# Mutating a nanobody against the UPF0145 protein J4G00_10665

The surface this nanobody covers is built largely from β-strands, where hydrophobic side chains lie among polar and charged ones. It belongs to the UPF0145 protein J4G00_10665 of an Actinomycetes bacterium, and the sequence used may represent one domain.

Target: MLLSTTSEVPGHTITAYKGMVISQVTAGRHLGKDVLAGVRDVFGGRSKSLEKDLEAARQQALSELAAKAQQIGANAVVGIRLDMENVAGSMLLFVGQGTAVTATRG

Starting nanobody: QVQLVESGGGSVQAGGSLRLSCAASGSPFIIIFMGWYRQAPGKQRELVAAILNNGQIIYADFVKGRFTISRDNAKNTVYLQMNSLKPEDTAVYYCKALVIGLLPPNSRRSYWGQGTQVTVSS

Predicted structure:
């Protein structure tokens, strides 16, 4: 599964457009407690734990886009956009969207 | 354009129940999430409950099992069953939807309802 933030897949030609795909991953259940205890994050592993949680959510959102694209017969996703939405206080929602396509080398 | 219409608010005594509903309609769209927020006088608007496109449900901690969110996908409608209401639940309740529009495609927008008053008396 090829993933691109542009409208193209390098070294490939798009042969069919299969449709839009969307992914959603929540992050930051622990951020609510971290915000309330925010002073500790200056020197602690909580910053590294937070970064790991956000990176995991980002990667999961991309993985879910790829899986949904494969389910509709695509081998690539183009025009990928991944944004965060604040749902509540410290809870973030990663929303991925893109266009699932078939692409062949050349 | 997407329009949200809330209903079901009103006044009840403490311990009572209310059921809110919110229907989304308009131009073709895909719902990313729908949910309920509330705002009491002098306070910031806060999440009560939300249901995501993938079926995941989020409740604020203060709900403590008293409220239940549900949806009817055929009607693009979400419901909030509020039981064991307390005076501190008094607020204006707002429906929110985050959508991706299909005309034009890939346009992401959020919409709010006009709000419905919930009043819980001692």
């Amino acid at each position: 599964m090829l993933l691109s933030t542009t409208s193209e897949v390098p070294g490939h030609t798009i042969t069919a457009y299969k449709g839009m795909v969307i992914s959603q991953v929540t992050a930051g259940r622990h951020l609510g407690k971290d915000v309330l205890a925010g002073v500790r994050d200056v020197f602690g592993g909580r910053s590294k734990s937070l970064e790991k949680d956000l990176e995991a959510a980002r990667q999961q959102a991309l993985s879910e886009l790829a899986a949904k694209a494969q389910q509709i017969g695509a081998n690539a996703v183009v025009g990928i956009r991944l944004d965060m939405e604040n749902v509540a206080g410290s809870m973030l929602l990663f929303v991925g969207q893109g266009t699932a396509v078939t692409a062949t080398r050349g | 354009q997407v329009q949200l219409v809330e209903s079901g608010g009103g006044s009840v005594q403490a311990g009572g129940s209310l059921r809110l509903s919110c229907a989304a309609s308009g131009s073709p769209f895909i719902i990313i999430f729908m949910g309920w927020y509330r705002q009491a006088p002098g306070k910031q608007r806060e999440l009560v409950a939300a249901i995501l496109n993938n079926g995941q449900i989020i409740y604020a901690d203060f709900v403590k099992g008293r409220f239940t969110i549900s949806r009817d996908n055929a009607k693009n409608t979400v419901y909030l069953q509020m039981n064991s209401l307390k005076p501190e639940d008094t607020a204006v309740y707002y429906c929110k939807a985050l959508v991706i529009g299909l005309l034009p495609p890939n346009s992401r927008r959020s919409y709010w309802g006009q709000g419905t008053q919930v009043t819980v008396s001692s």

All structures here are computed, as is every verdict on whether binding improves, declines or holds steady; nothing is measured. Residues are numbered sequentially along each chain, not by an antibody scheme.

At the outset, the nanobody's CDR1 and CDR2 loops meet target residues including Ile22, Gln24 and Leu93. CDR3 reaches from the target's Met20 to its Glu85, and the framework touches target Val87 and Ala88. Each mutant is made from the best design so far, called the incumbent, and compared with it.

## Asn53→Ser, Ile58→Tyr and Lys96→Asn

In CDR2, Asn53 makes a backbone hydrogen bond with target Gln24, and Ile58 rests against target Met91. Lys96 in CDR3 only grazes target Asn86.

The triple mutant is predicted to bind worse and is discarded. It yields no reliable pose, so there are no new contacts to read. Tyrosine may be too bulky beside Met91, but any of the three mutations could be responsible.

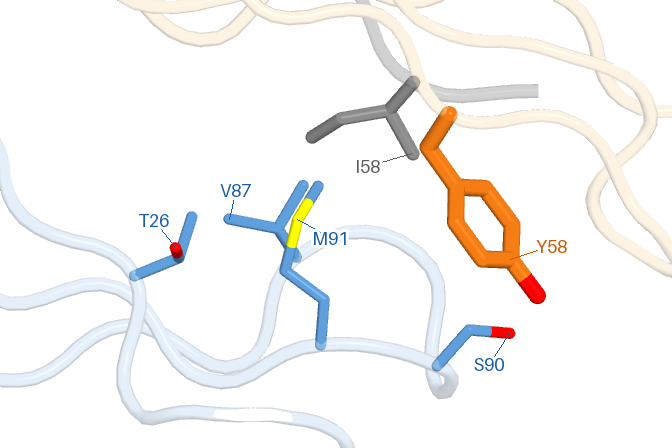
Ile58→Tyr near target Thr26, Val87, Ser90 and Met91, with the old side chain in gray, the new one in orange and target residues in blue. Dashes in these pictures mark polar contacts in a single prediction; the discussion ignores those that don't recur across predictions.

## Ile100→Tyr

Ile100 in CDR3 lies against three target side chains: Met20, Ile22 and Gln97.

Tyrosine here weakens predicted binding, and the starting design stays. The mutant cannot be placed on the target with confidence. A site that accommodates a compact, branched side chain plausibly has little room for a long, rigid aromatic one.

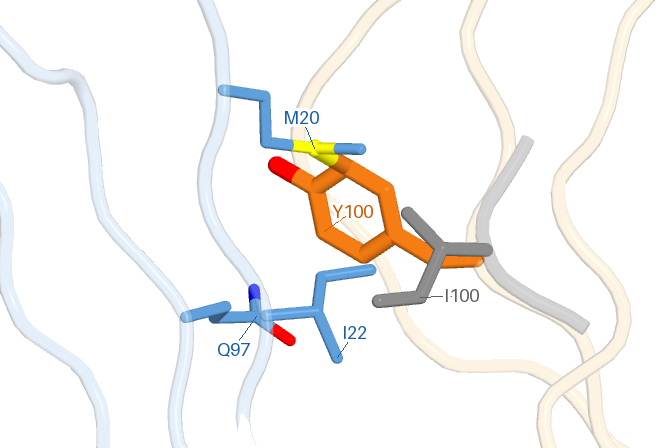
Ile100→Tyr with target Met20, Ile22 and Gln97.

## Leu52→Ser

Leu52 in CDR2 makes a hydrophobic contact with target Leu93.

This mutant is predicted to bind worse and is dropped. No dependable pose emerges. Serine is small and polar, so the likely cost is the loss of nonpolar surface that leucine buries against the strands.

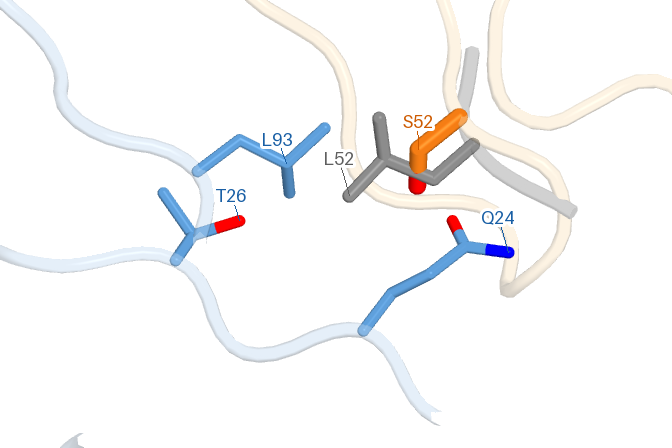
Leu52→Ser with target Gln24, Thr26 and Leu93.

## Ile58→Leu

This mutation rearranges the branching of the side chain that touches target Met91, without altering its size.

Predicted binding is about the same, so Ile58 remains. Leucine turns from Met91 to Leu36 and Val39 in a target loop, apparently trading one hydrophobic contact for others of similar worth.

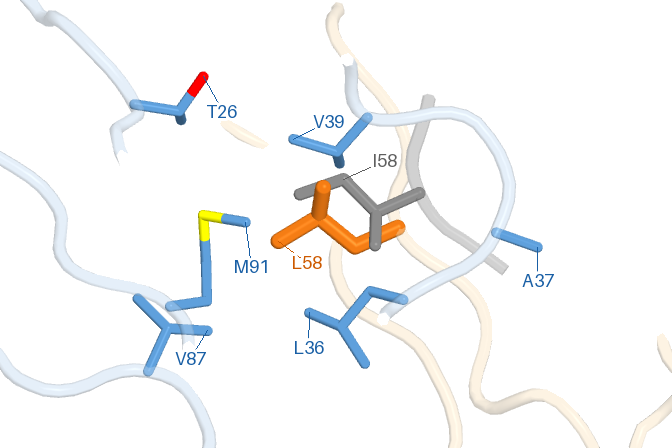
Ile58→Leu with target Thr26, Leu36, Ala37, Val39, Val87 and Met91.

## Leu52→Val

Valine shortens by one carbon the side chain that meets target Leu93.

The mutant is predicted to bind about as well as the incumbent and is not adopted. Val52 leans on target Gln24 instead, and the nanobody's Ile32 loses its backbone hydrogen bond to that residue. Taken with the serine result, this suggests that position 52 needs nonpolar bulk more than it needs Leu93 as a partner.

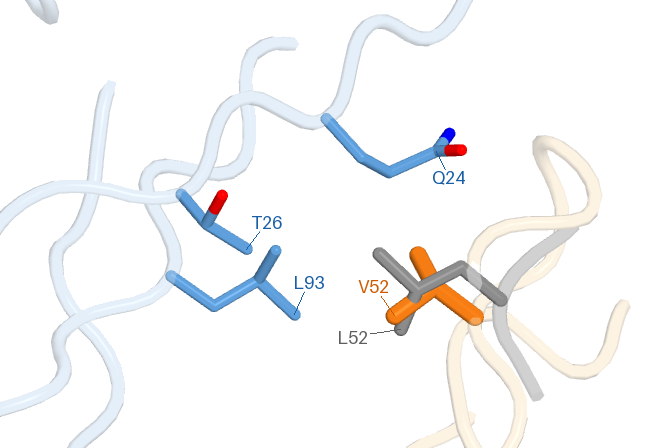
Leu52→Val with target Gln24, Thr26 and Leu93.

## Asn53→Arg and Pro105→Asp

Asn53 has its backbone hydrogen bond with target Gln24, while Pro105 in CDR3 just brushes target Met20.

The pair is predicted to bind better and becomes the incumbent. Arg53 keeps the backbone bond, Asp105 finds no stable partner, and the nanobody's Asn106 now packs against Met20. Removing proline's ring may let CDR3 settle differently, but the contacts do not reveal which mutation helps.

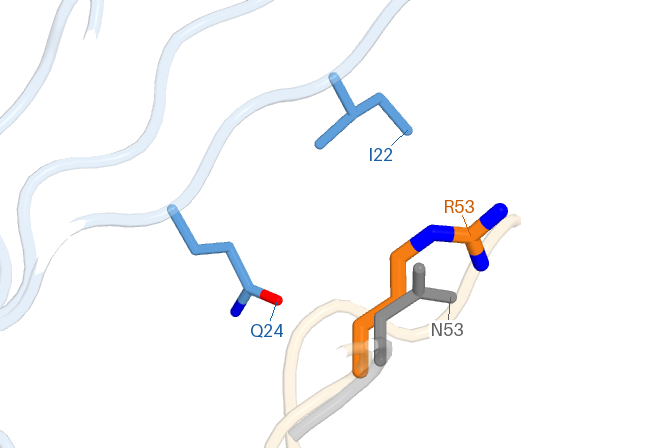
Asn53→Arg with target Ile22 and Gln24.

## Ile32→Leu and Asn106→Val

Ile32 in CDR1 touches target Ile22 and Val95 and has a backbone hydrogen bond with Gln24. Asn106 touches target Met20 and has a backbone hydrogen bond with Gln97.

Predicted binding hardly changes, and the incumbent stands. The pose shifts, however. Leu32 keeps the bond and Val95 but exchanges Ile22 for Gln24, while Val106 has no lasting contact.

Elsewhere, the nanobody's Phe33 gains target Val87, and its Asn54 loses a backbone bond to Gln24. Its Arg109 takes over from Arg108 in a salt bridge with target Asp83, though this brings it near the like charge of target Arg81. Gains and losses seem to cancel.

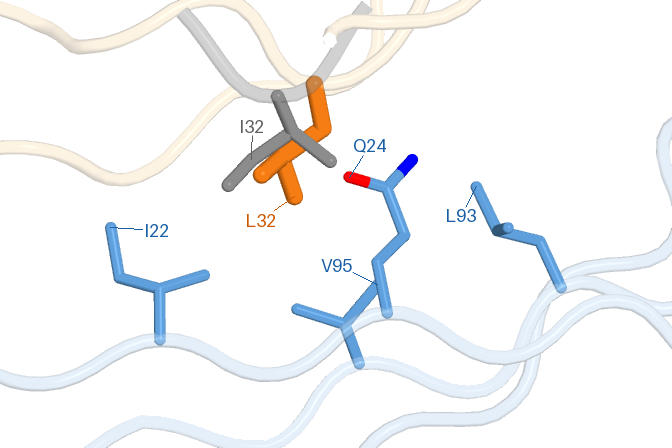
Ile32→Leu with target Ile22, Gln24, Leu93 and Val95.

## Leu98→Lys

Leu98 in CDR3 lies against target Glu85, and lysine introduces the opposite charge beside that acid.

The mutant is predicted to bind neither better nor worse, so leucine stays. Lys98 keeps the packing and forms a salt bridge with Glu85, but, among other adjustments, the nanobody's Arg108 loses its bridge to target Asp83. One ion pair may simply replace another. Surface salt bridges also often add little, because both charges must give up bound water.

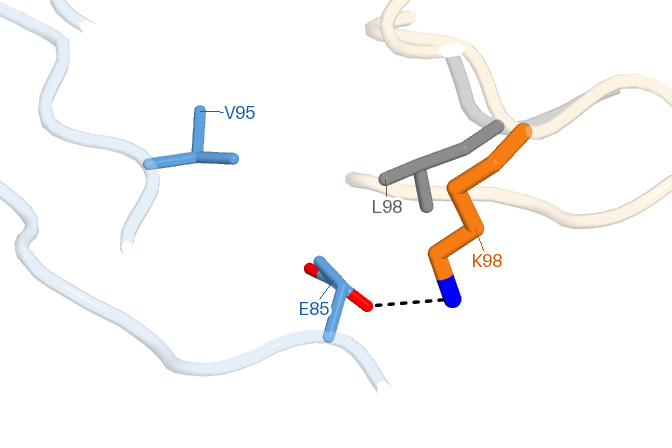
Leu98→Lys with target Glu85 and Val95.

## Ile30→Val and Asn106→Ser

Both side chains shrink. Ile30 in CDR1 contacts target Ile22, and Asn106 contacts target Met20 and Gln97.

With predicted binding essentially unchanged, neither mutation is kept. Val30 still reaches Ile22, and Ser106 retains the backbone bond to Gln97 while letting go of Met20. Since valine at 106 is also tolerated in its mutant, the asparagine side chain seems dispensable.

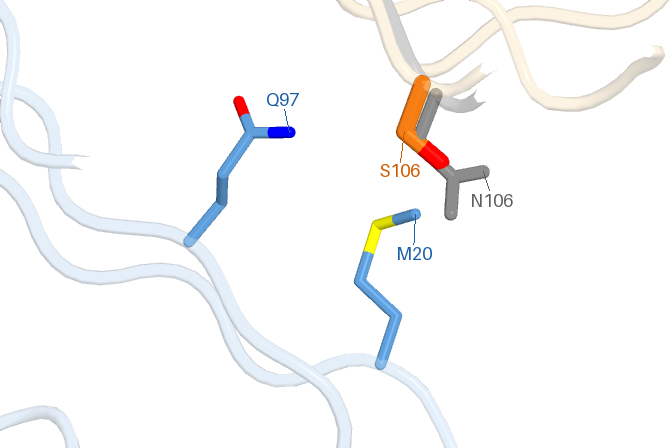
Asn106→Ser with target Met20 and Gln97.

## Ala50→Leu and Leu52→Ser

Ala50 in CDR2 has no consistent contact with the target, whereas Leu52 meets target Leu93.

This mutant is predicted to bind far worse and is rejected. It has no trustworthy pose. Serine at 52 is already unfavorable alone, and extra bulk at 50 evidently fails to compensate. Leu50 may add crowding of its own, but it is never tested separately.

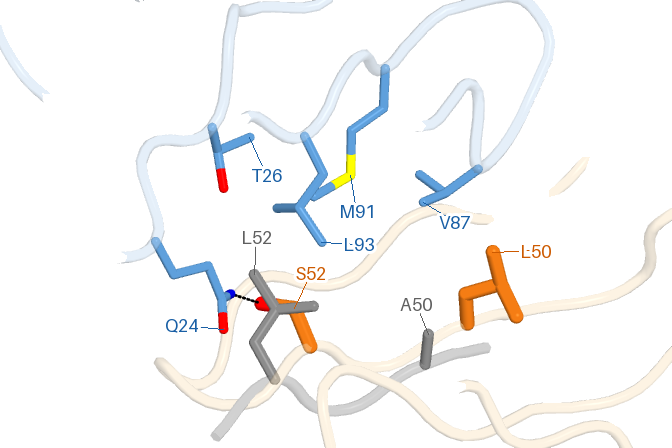
Ala50→Leu and Leu52→Ser with target Gln24, Thr26, Val87, Met91 and Leu93.

## Leu98→Asn and Arg108→Leu

Leu98 packs against target Glu85. Arg108, also in CDR3, lies on target Asp83 and in the incumbent forms salt bridges with both Asp83 and Glu85.

The double mutant is predicted to bind better and takes over as incumbent. Asn98 adds a hydrogen bond to Glu85 while keeping the packing, and Leu108 covers Asp83 and target Val95. The nanobody's Ile30, Phe33 and Leu52 gain contacts with target Met20, Val87 and Gln24, respectively, although its Asn106 leaves Met20.

Broader packing may outweigh the lost salt bridges, but the credit cannot be divided between the two mutations.

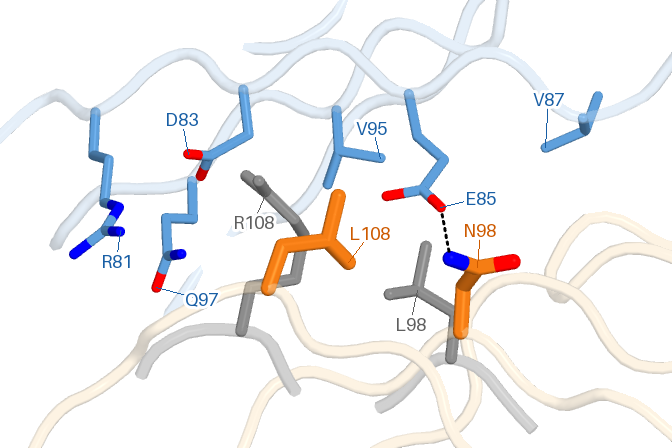
Leu98→Asn and Arg108→Leu with target Arg81, Asp83, Glu85, Val87, Val95 and Gln97.

## Asn98→Ile

The newly installed Asn98 both touches target Glu85 and hydrogen-bonds to it.

Isoleucine improves predicted binding and is carried forward. It keeps the packing without the hydrogen bond, and the nanobody's Gln56 also loses a bond to the backbone of target Gly38, so the contacts alone do not explain the gain. Isoleucine may bury the carbon portion of Glu85 more effectively, or its β-branching may steady the local backbone. As with lysine, a polar link from position 98 appears to offer no advantage.

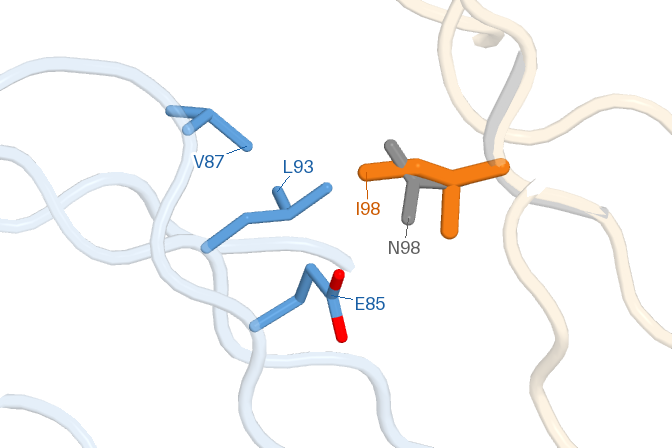
Asn98→Ile with target Glu85, Val87 and Leu93.

## Lys96→Asp, Ile100→Leu and Ser110→Asn

All three positions belong to CDR3. By now Lys96 forms a salt bridge with target Glu85, and Ser110 hydrogen-bonds to the same acid. Ile100 still sits against target Met20, Ile22 and Gln97.

Predicted binding falls sharply, and all three mutations are discarded. Asp96 has no steady partner, Asn110 only skims Glu85, and Leu100 loses Met20. The framework's Tyr37 moves its hydrogen bond from the backbone of target Val87 to that of Ala88.

Stripping Glu85 of two polar partners while placing a negative charge nearby is a plausible cause, though poorer packing at 100 could also contribute.

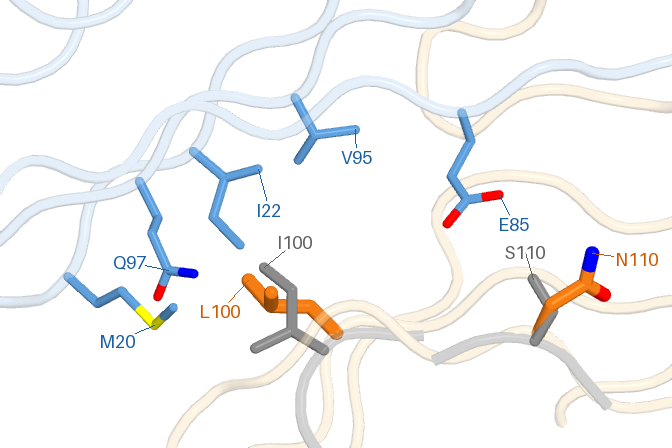
Ile100→Leu and Ser110→Asn with target Met20, Ile22, Glu85, Val95 and Gln97.

## Ile58→Leu and Ser107→Thr

Ile58 rests on target Met91, and Ser107 in CDR3 makes only glancing contact with target Arg81.

The mutant is predicted to bind much as the incumbent does and is set aside. Leu58 swaps Met91 for target Val39, again apparently an even exchange, and Thr107 remains at the fringe of Arg81.

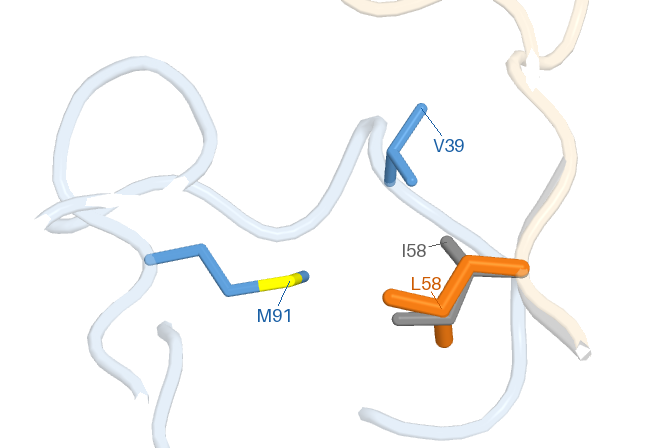
Ile58→Leu with target Val39 and Met91, the old binder superimposed on the new pose.

## Ser107→Thr

Made alone, this mutation adds a methyl group to the serine that brushes target Arg81.

It leaves predicted binding about level, and serine stays. Threonine touches Arg81 just as lightly, so the extra methyl probably has little to pack against.

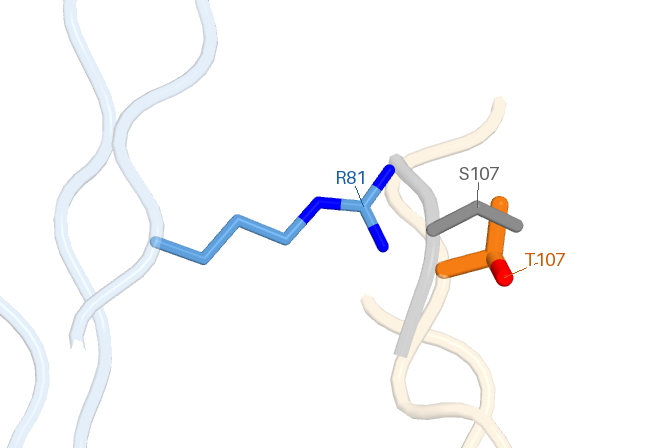
Ser107→Thr with target Arg81.

## Ile100→Met

An unbranched, flexible side chain replaces the isoleucine that contacts target Met20, Ile22 and Gln97.

The mutant is predicted to bind worse, so Ile100 is retained. Methionine reaches the same three residues, and the nanobody's Ser107 gains a hydrogen bond to target Arg81. However, its Ile30 loses target Met20, and its Lys96 loses the salt bridge with Glu85.

Together with the tyrosine and leucine mutants, this suggests that isoleucine's shape matters, perhaps because it holds CDR3 where neighboring contacts can form.

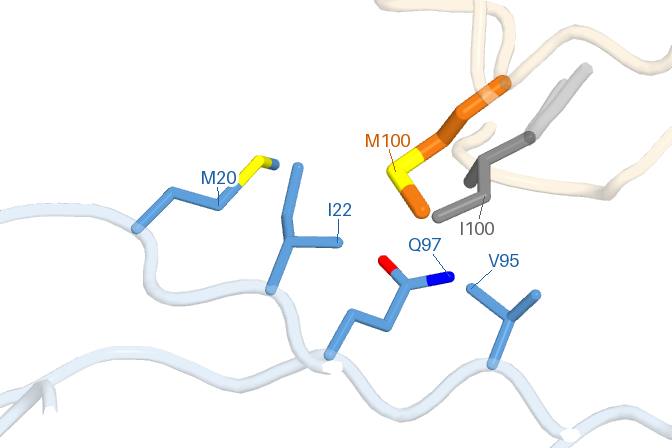
Ile100→Met with target Met20, Ile22, Val95 and Gln97.

## Ile57→Leu

Ile57 in CDR2 has no persistent contact with the target.

Predicted binding shows no real change, and the incumbent remains. Leucine makes no persistent contact either, as might be expected of a conservative substitution away from the interface.

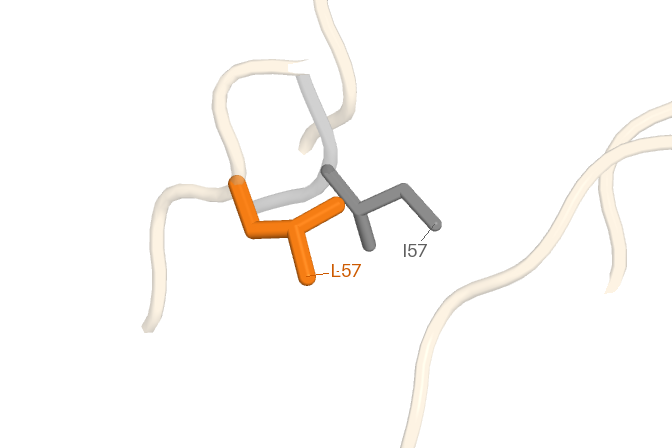
Ile57→Leu, with no target residue close enough to be drawn.

## Ile58→Leu in the current incumbent

The side chain on target Met91 again becomes leucine, now as a single mutation alongside Ile98 and Leu108.

Once more the predicted effect is negligible, and isoleucine stays. Leu58 touches both Met91 and target Val39 this time. The two isomers appear interchangeable here, whichever nearby hydrophobic residues they meet.

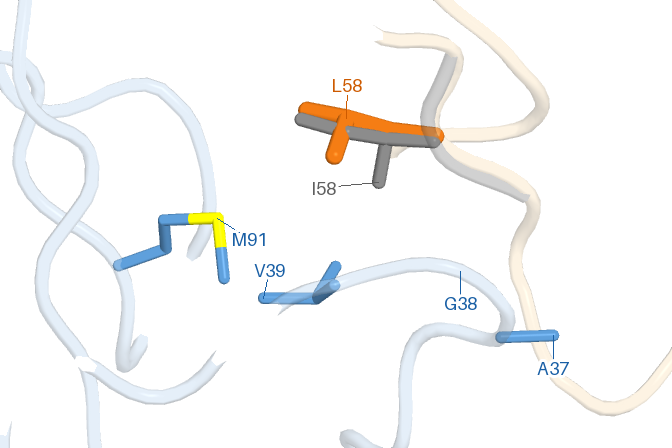
Ile58→Leu with target Ala37, Gly38, Val39 and Met91, the old binder superimposed on the new pose.

## Leu52→Ile, Ile57→Leu and Gly101→Leu

In the incumbent, Leu52 packs against target Gln24. Neither Ile57 nor Gly101 in CDR3 has a stable target contact.

The triple mutant is predicted to bind better and becomes the incumbent. Ile52 stays on Gln24, Leu57 grazes target Gly38, and Leu101 finds no steady partner. The nanobody's Leu47, Arg53 and Gln56 gain packing on target Leu36, Gln24 and Thr26, respectively, while its Asn54 stops packing on Gln24.

The benefit therefore looks indirect: Ile52 may reseat CDR2, or replacing glycine may stiffen CDR3. Ile57→Leu is neutral alone, which points toward the other two mutations without separating them.

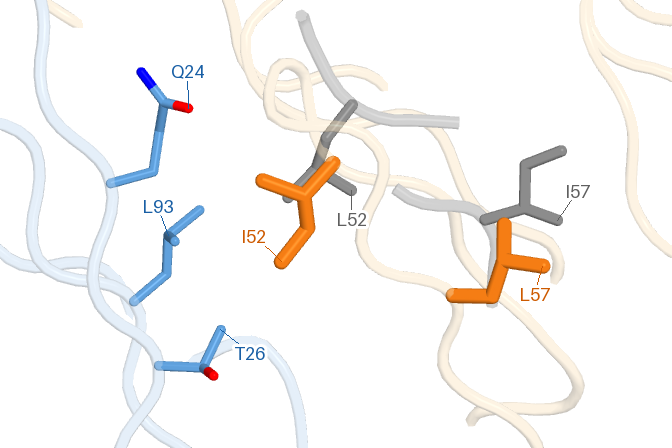
Leu52→Ile and Ile57→Leu with target Gln24, Thr26 and Leu93.

## The best design

That mutant is the best overall. It is predicted to bind far better than the starting nanobody, and its interface is modelled with confidence. It carries Leu52→Ile, Asn53→Arg, Ile57→Leu, Leu98→Ile, Gly101→Leu, Pro105→Asp and Arg108→Leu.

Final nanobody: QVQLVESGGGSVQAGGSLRLSCAASGSPFIIIFMGWYRQAPGKQRELVAAIIRNGQLIYADFVKGRFTISRDNAKNTVYLQMNSLKPEDTAVYYCKAIVILLLPDNSLRSYWGQGTQVTVSS

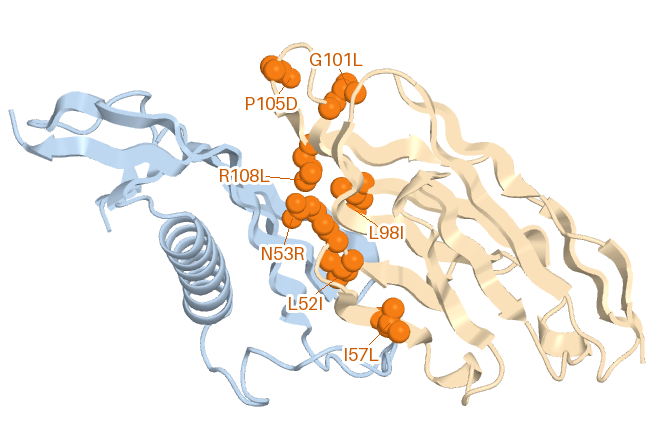
The whole final complex, with the target in pale blue, the binder in pale orange and the side chains that differ from the start as orange spheres.

## What this target wants from a binder

The predictions favor aliphatic side chains spread across the target's strands. The clearest preference is for isoleucine at binder position 100, against target Met20, Ile22 and Gln97. Position 52 does well with leucine, valine or isoleucine near target Gln24 and Leu93, and position 58 accepts isoleucine or leucine near target Met91. The binder's Ile30, Ile32 and Phe33 extend this cover to target Ile22, Val95 and Val87.

Even beside the target's acids, the favored design places Ile98 on Glu85 and Leu108 on Asp83 and Val95, leaving the binder's Lys96 and Ser110 to give Glu85 its polar partners. Hydrogen bonds from the binder's Tyr37, Asn54 and Asn106 to target Val87, Gln24 and Gln97 complete the core, each involving backbone atoms. Binder positions 57, 106 and 107 tolerate the modest changes tried.

The predictions argue against serine at 52 and against tyrosine or methionine at 100. Less certainly, since the evidence comes from combined mutations, they discourage leucine at 100 and the removal of Lys96 and Ser110. They also give no reason to add a salt bridge or hydrogen bond at 98, where a branched hydrophobic side chain serves at least as well.